How can a small protein grip a surface where the edge of a β-strand lies between helices studded with charges? Backbone groups there need hydrogen-bond partners, nonpolar side chains need cover, and charged ones must be paired or left in water. That is the problem posed by this response regulatory domain-containing protein from Hymenobacter.

The target sequence is: MLKLSSVLLVDDDPLTNDLNERLLQQLGVADQYLAATDGVAAFAALEQLSQQANPTSPVLVLLDVKMPGMDGLAFVEAYQQLPPAQQQAVVIVMHTSSMSSVDLGRIEALPIAGLVSKPLTEEKVDTILKLHYQRQFPAR

The starting binder, a 64-residue miniprotein, is: MSRRRRRRLTWRLGERDGRYYLGIRFDSDDDPDLKLFIRAPAGERERRALERYAERLAEAYRRR

Predicted complex (target, then binder):
């Protein structure tokens, strides 16, 4: 089974982080799990984690769209300043309570893997990971 | 009573600004949408490969 290098959960609601971490740990998807409740602390963690990751064993970032201070858009902007090799070792999925409340035109322009509605589920995680690895190994 | 519930993943492939996006719905009663953004070269071959992959995802989900 292919494993993520780490999961970084970024949400200003610590209950959401805890629930998502518990699900992902139960699924056994990564070697390491970190959570942050603000974008600045989260980005510092990402910078470190991404140096130890690669496209086959990446960092998965589950990133809340709206947060006080450094929000999800600002986080992605900072991510774009990382070296290309580090960017390629990171999979960013934005997490929203409502798909209809999101400015899809703006979000679709970002260099992220996608957008997922809350709550996170096994099926959503499985689909995200399968699609990521399909992109690493073109369909036959 | 809910055993052997029919599971259905439906998908829609769109293209915008040189990118494909794959919208996915899990069982309309249980889960809201998931949208995955896939950067692929424009072209019929690549598009069909992605459609085949999406159909395999839907088939695998139905069998679970």
């Amino acid at each position: 089974m292919l494993k993520l290098s780490s999961v970084l959960l970024v949400d200003d609601d610590p209950l959401t982080n805890d629930l998502n971490e518990r699900l992902l740990q139960q699924l056994g998807v990564a070697d390491q799990y970190l959570a942050a409740t603000d974008g600045v602390a989260a980005f510092a963690a990402l910078e470190q984690l991404s140096q130890q990751a690669n496209p086959t064993s990446p960092v998965l970032v589950l990133l809340d769209v709206k947060m006080p201070g450094m929000d999800g858009l600002a986080f992605v902007e900072a991510y774009q300043q990382l070296p290309p090799a580090q960017q390629q070792a990171v999979v960013i999925v934005m997490h929203t309570s409502s798909m209809s409340s999101v400015d899809l035109g703006r979000i679709e322009a970002l260099p992220i893997a996608g957008l997922v509605s809350k709550p996170l589920t096994e099926e959503k995680v499985d689909t995200i990971l399968k699609l990521h690895y399909q992109r690493q190994f073109p369909a036959r | 009573m809910s055993r052997r519930r029919r599971r259905r993943l439906t998908w829609r492939l769109g293209e915008r600004d040189g990118r494909y996006y794959l919208g996915i719905r899990f069982d309309s009663d249980d889960d809201p949408d998931l949208k995955l953004f896939i950067r692929a070269p424009a072209g019929e071959r690549e598009r069909r490969a992605l459609e085949r992959y999406a159909e395999r995802l839907a088939e695998a989900y139905r069998r679970r």

The binder's third strand runs along target residues Ala113 to Ser117, and its helix lies against the target helix spanning Glu123 to Arg135. All effects on binding are inferred from computed models of the complex and their interfaces, with nothing measured. Each candidate is made from the current lead, initially the starting binder, and compared with it. Substitutions are always in the binder.

What follows from Arg19→Glu together with Ala60→Glu? Arg19, in the second strand, hydrogen-bonds to the backbone of target Glu108 and rests against Ala109, while Ala60, in the helix, has no lasting contact. Predicted affinity rises, and this candidate becomes the current lead. Glu19 leaves the target alone, but Glu60 forms a salt bridge with target Lys130. Binder Arg16 now leans on Glu108, and binder Arg39 reaches the backbone of target Leu110 and Ile112. Either substitution could be responsible.

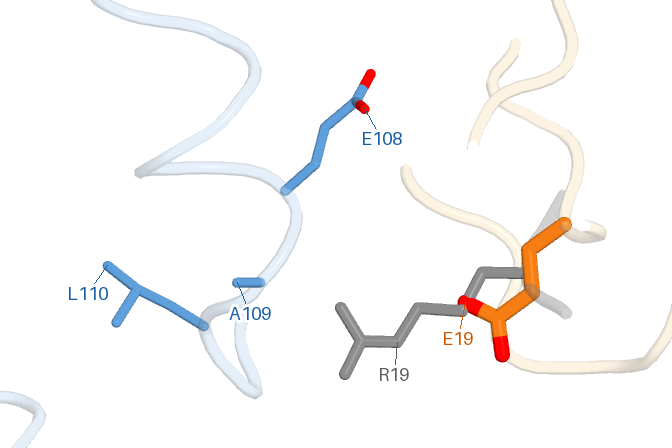
Arg19→Glu near target Glu108, Ala109 and Leu110, with the old side chain gray, the new one orange and target residues blue. Throughout, dashed lines are the polar contacts of just the one model drawn; the description keeps to bonds found in a majority of the models.

How do Arg16→Gln and Lys35→Met fare? Arg16, in the first strand, both lies against target Glu108 and pairs with its charge. Lys35, in the third, touches target Leu104 and shares a backbone hydrogen bond with Leu115. Predicted binding is about unchanged, so the current lead stays. Gln16 keeps the packing without the salt bridge, Met35 adds contact with target Met99, and binder Asp31 loses its bond to target Ser100. Nonpolar gains may offset polar losses.

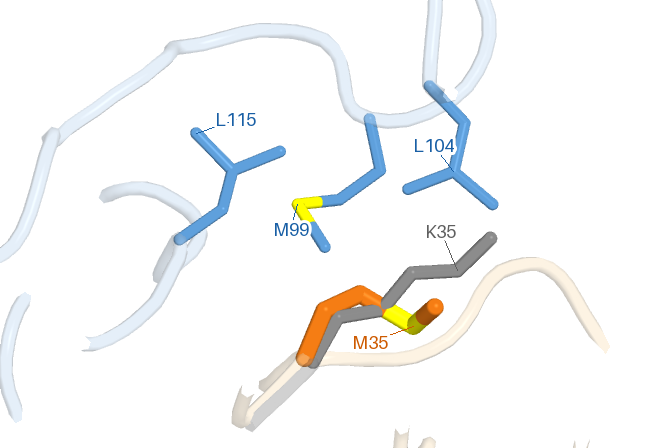
Lys35→Met with target Met99, Leu104 and Leu115.

What about Arg16→Lys alone, which keeps the positive charge facing target Glu108? It is predicted to impair binding. Lys16 makes the salt bridge but no longer lies against Glu108, and binder Ile38 loses touch with target Leu131. Since glutamine kept the packing, close contact may matter more here than charge, although Met35 clouds that comparison.

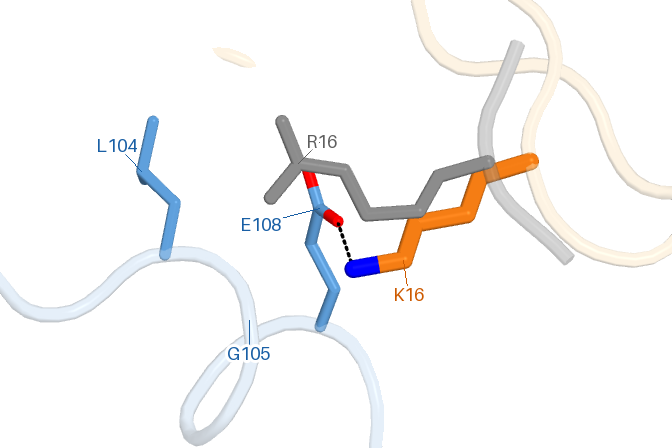
Arg16→Lys with target Leu104, Gly105 and Glu108.

What happens with Phe26→Leu and Leu34→Tyr? Phe26, in the second strand, rests on target Glu123 and Lys124, and Leu34, in the third, nestles among target Val116, Thr127 and Ile128. Predicted affinity falls sharply, and the model cannot place the binder with confidence. Tyrosine may be too bulky and polar for that recess, or leucine too small to replace the ring at 26.

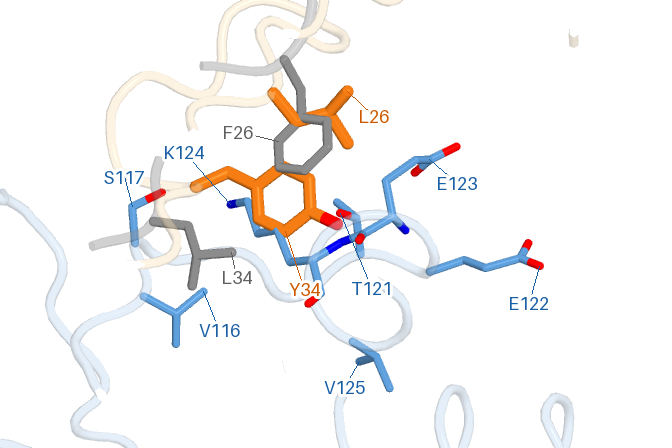
Leu34→Tyr and Phe26→Leu, laid onto the earlier pose, with target Val116, Ser117 and Thr121 through Val125.

Does Asp17→His matter, at a loop position with no persistent target contact? The candidate is about as likely to bind as before, by the model, and is not adopted. His17 also stays clear of the target, which probably explains the indifference.

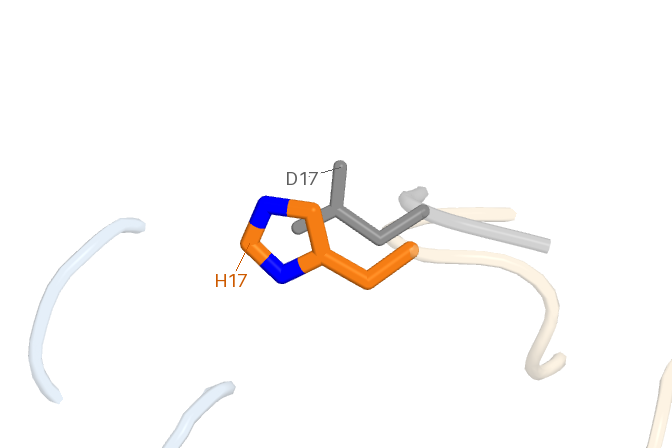
Asp17→His, with no target residue near enough to draw.

What do Asp33→Leu and Leu50→Val do? Asp33, in the third strand, hydrogen-bonds to target Ser117 through both backbone and side chain, and touches Lys124. Leu50, in the helix, only grazes target Arg135. The pair is predicted to diminish binding greatly, leaving no reliable arrangement of the complex. Leucine cannot make a side-chain hydrogen bond, and valine is a poorer helix former, so either could contribute.

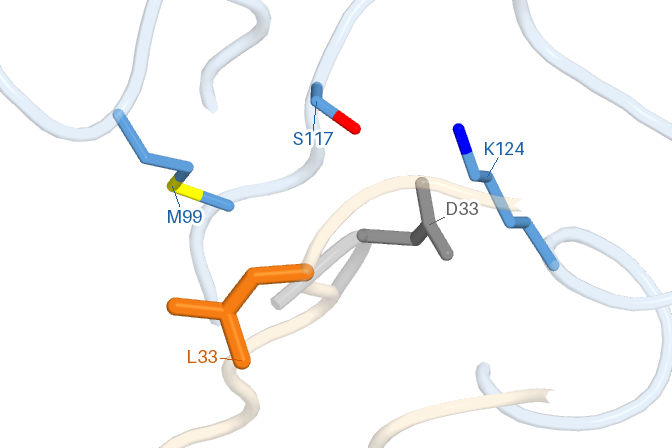
Asp33→Leu with target Met99, Ser117 and Lys124.

How much does the length of an acid count in Asp31→Glu and Glu60→Asp? Loop residue Asp31 touches and hydrogen-bonds to target Ser100, while Glu60 pairs with target Lys130. Predicted affinity holds steady, and the current lead is retained. Glu31 shifts to target Met99, touching it and bonding to its backbone. Asp60, presumably too short, loses the salt bridge, which thus seems dispensable unless Glu31 compensates.

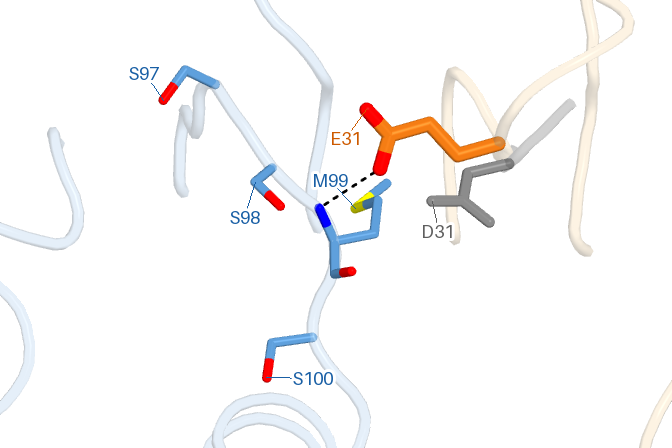
Asp31→Glu with target Ser97, Ser98, Met99 and Ser100.

Where do Arg7→His and Tyr21→Thr take the design? Arg7, in a loop, forms a salt bridge with target Glu123, and Tyr21, in the second strand, brushes target Glu108. This candidate is less likely to bind, by the model. His7 and Thr21 merely skim those residues, and binder Arg16 lets go of Glu108. Binder Phe26 slides from target Glu123 to Thr127 and Leu131, and binder Leu36 meets Ile128. The new nonpolar contacts apparently fail to repay the lost ion pairs.

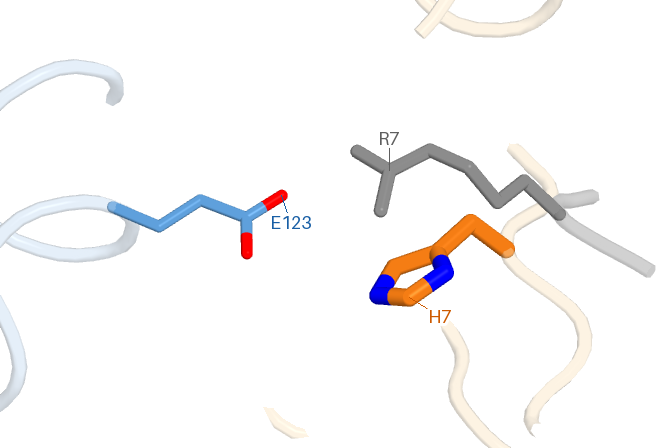
Arg7→His beside target Glu123, with the old binder laid onto the new pose.

What is the effect of Asp33→Arg with Leu36→Lys? Asp33 sits by target Ser117 and Lys124, and Leu36, along the same strand, lies against target Leu131. Predicted affinity drops steeply, with no trustworthy placement of the binder. Arg33 would bring like charge toward Lys124, and Lys36 would put a charge against a nonpolar patch. Both are plausible costs.

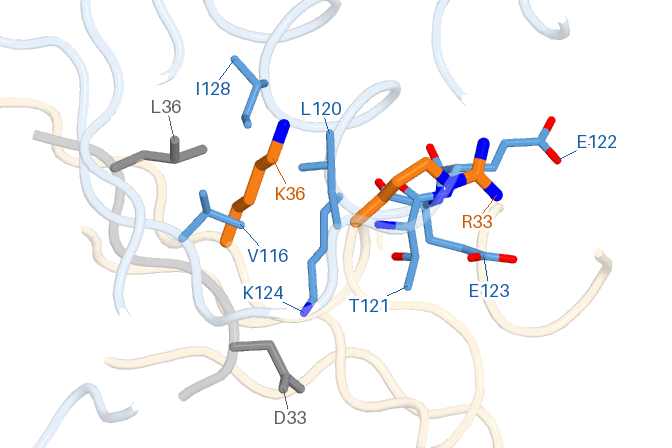
Asp33→Arg and Leu36→Lys, laid onto the earlier pose, with target Val116, Leu120 through Lys124, and Ile128.

What if Arg16→Gln is combined with Arg39→Ala? Arg16 holds target Glu108, while Arg39, in the loop after the third strand, hydrogen-bonds to the backbone of target Glu108, Leu110 and Ile112. The combination is predicted to impair binding severely, and the model settles on no convincing complex. Gln16 was tolerated earlier, albeit beside Met35, so suspicion falls on Ala39, whose methyl group offers nothing to backbone carbonyls.

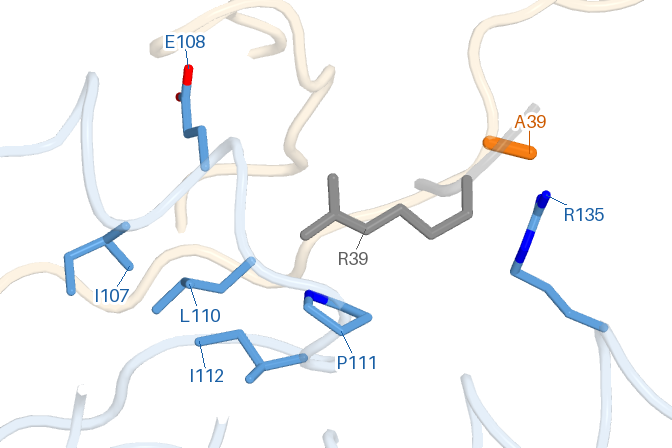
Arg39→Ala, laid onto the earlier pose, with target Ile107, Glu108, Leu110, Pro111, Ile112 and Arg135.

How does the third strand respond to Phe37→Leu and Ile38→Lys? Phe37 lies among target Ile107, Glu108, Ile112, Ala113 and Gly114, sharing a backbone hydrogen bond with Ala113. Ile38 touches target Leu131 and Arg135. The candidate is far less likely to bind, by the model, and its position becomes uncertain. Leucine may underfill the ring's space, and lysine may be repelled by Arg135, but their effects cannot be separated.

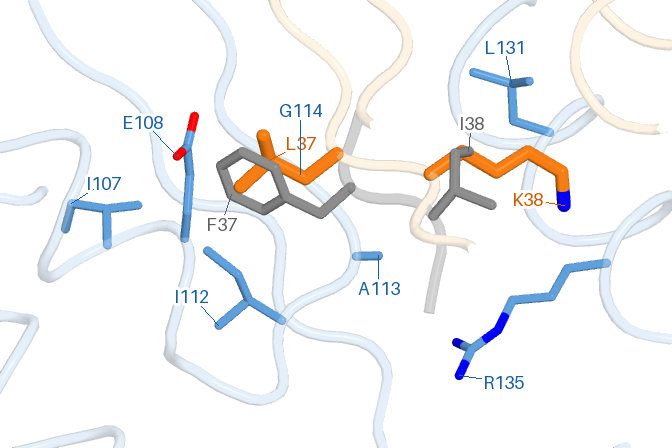
Phe37→Leu and Ile38→Lys with target Ile107, Glu108, Ile112, Ala113, Gly114, Leu131 and Arg135.

What comes of Trp11→Ala, at a first-strand position with no sustained target contact? Predicted affinity plunges, and no dependable binding mode emerges. Interface contacts do not explain this. The large ring may support the binder's own fold.

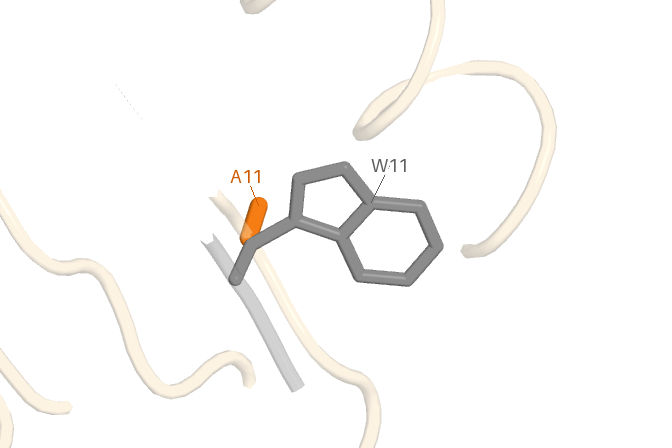
Trp11→Ala, with no target residue within drawing range.

What results from Tyr21→Arg and Asp33→Ile? Tyr21 lightly touches target Glu108, and Asp33 engages target Ser117 and Lys124. These substitutions are predicted to diminish binding. Arg21 only grazes Glu108 and Ala109, while Ile33 keeps the backbone bonds and the Lys124 contact but lacks the side-chain bond. Binder Pro32 gains target Met99, Phe26 moves from Glu123 to Thr127, and Arg16 releases Glu108. That release also accompanied Thr21, hinting that Tyr21 helps position Arg16.

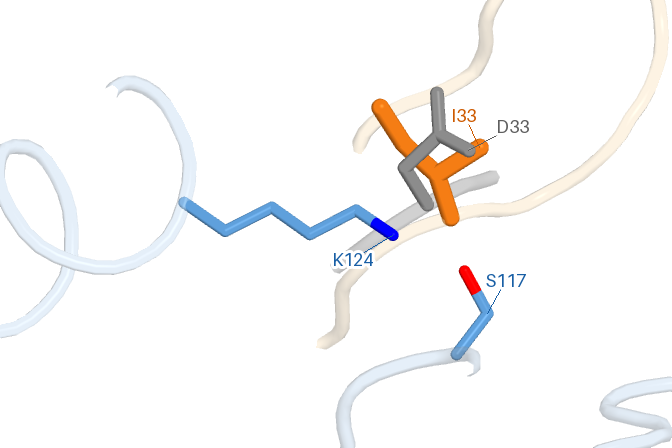
Asp33→Ile with target Ser117 and Lys124.

And Asp33→Ser with Arg39→Lys, where the old side chains bond to target Ser117 and to the backbone of Glu108, Leu110 and Ile112, respectively? Predicted affinity falls. Ser33 keeps only the backbone bonds to Ser117 and leaves Lys124, Lys39 misses Ile112, and binder Asp31 loses target Ser100. Lysine's compact amine may span the carbonyls less well than arginine's broad guanidinium, though serine could share the blame.

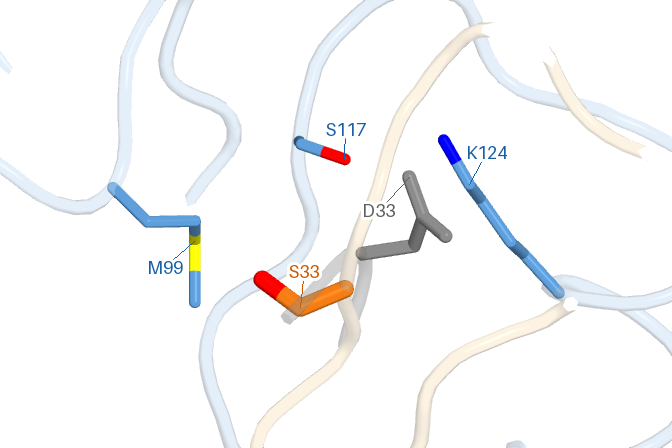
Asp33→Ser with target Met99, Ser117 and Lys124.

What does removing a hydroxyl do in Tyr53→Phe? This helix residue touches target Leu131 and hydrogen-bonds to its backbone. The substitution is predicted to boost binding greatly, and the candidate becomes the current lead. Phe53 settles against target Thr127, Lys130, Leu131 and Gln134, although the binder's Asp31 bond to Ser100 and Ile38 contact with Leu131 lapse. Freed from satisfying a hydroxyl, the ring can probably lie more snugly along the target helix.

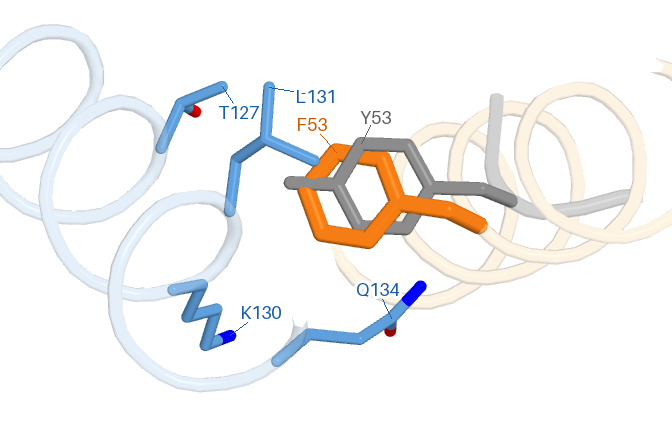
Tyr53→Phe with target Thr127, Lys130, Leu131 and Gln134.

What does the charge reversal Arg39→Asp bring? In the current lead, Arg39 hydrogen-bonds to the backbone of target Leu110. By the model, binding becomes much less likely. The binder shifts, leaving Asp39 faintly touching target Ser97, Ser98 and Ser117. Salt bridges from binder Arg16 to Glu108 and binder Glu46 to Arg135 vanish, as does the Lys35 contact with Met99. A carboxylate cannot donate hydrogen bonds to carbonyls, so, taken with the alanine and lysine candidates, this suggests that arginine anchors the binder here.

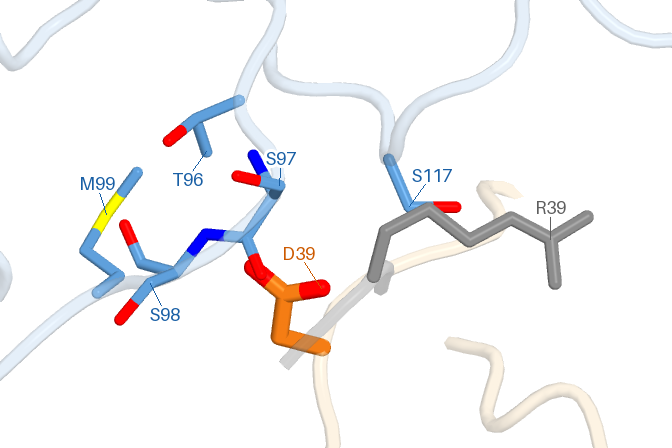
Arg39→Asp with target Thr96, Ser97, Ser98, Met99 and Ser117, the old binder laid onto the new pose.

How does Asp33→Ser fare alongside Arg63→Ala? Asp33 still engages target Ser117 and Lys124, while Arg63, late in the helix, has no regular target partner. The pair is predicted to improve binding and gives the new current lead. Ser33 keeps the backbone bonds and the Lys124 contact, and Ala63 stays off the target. Binder Asp29 and Leu34 now meet Lys124, Asp29 by a salt bridge, and Pro32 replaces Lys35 against Met99, while Arg7 loses Glu123. Serine may let the neighboring loop resettle, but neither substitution is isolated, and serine's earlier trial had a different partner and still carried Tyr53.

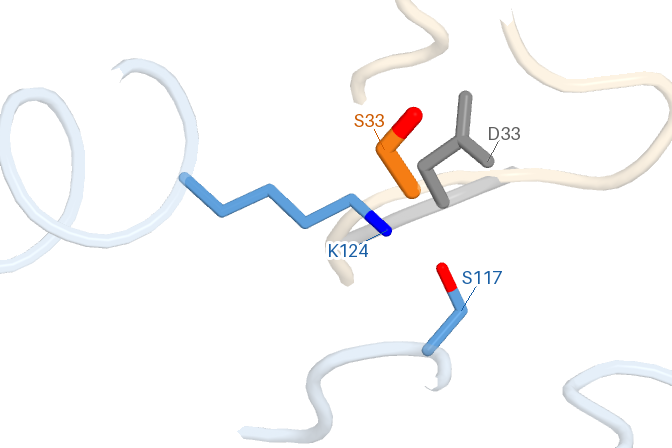
Asp33→Ser with target Ser117 and Lys124.

This candidate is the best overall, carrying Arg19→Glu, Asp33→Ser, Tyr53→Phe, Ala60→Glu and Arg63→Ala. Its interface is confidently modelled, and its predicted binding is far better than at the start.

Its sequence is: MSRRRRRRLTWRLGERDGEYYLGIRFDSDDDPSLKLFIRAPAGERERRALERFAERLAEEYRAR

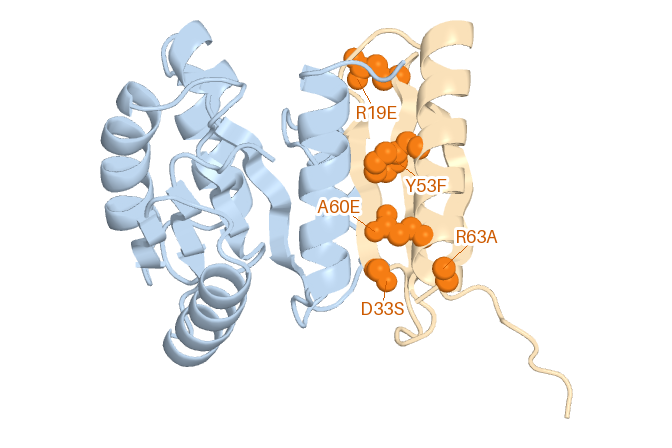
The final complex, with the target pale blue, the binder pale orange and side chains that differ from the start as orange spheres.

What, then, does this target want? The predictions favor a binder strand whose backbone pairs with target Ala113, Leu115 and Ser117, bearing nonpolar side chains: Leu34 toward Val116 and Ile128, Leu36 toward Leu131, Phe37 by Ile112 and Gly114, and Ile38 toward Arg135. With Phe26 resting on Glu123 and Lys124, these appear to form the heart of the interface, though they were only altered in pairs. Serine suits position 33 in the final setting, where the acid is not required.

The clearest preferences are for phenylalanine over tyrosine at binder position 53, against the target helix, and for arginine at 39, facing the backbone around target Leu110. Position 16 seems to need a side chain that lies against target Glu108, as arginine does. Salt bridges from binder Asp29, Glu46 and Glu60 to target Lys124, Arg135 and Lys130 line the rim, with less evidence that each is needed. The predictions argue against an acid at 39, lysine at 16, charges in the strand's nonpolar positions, and stripping away Trp11, which matters even without a steady hold on the target.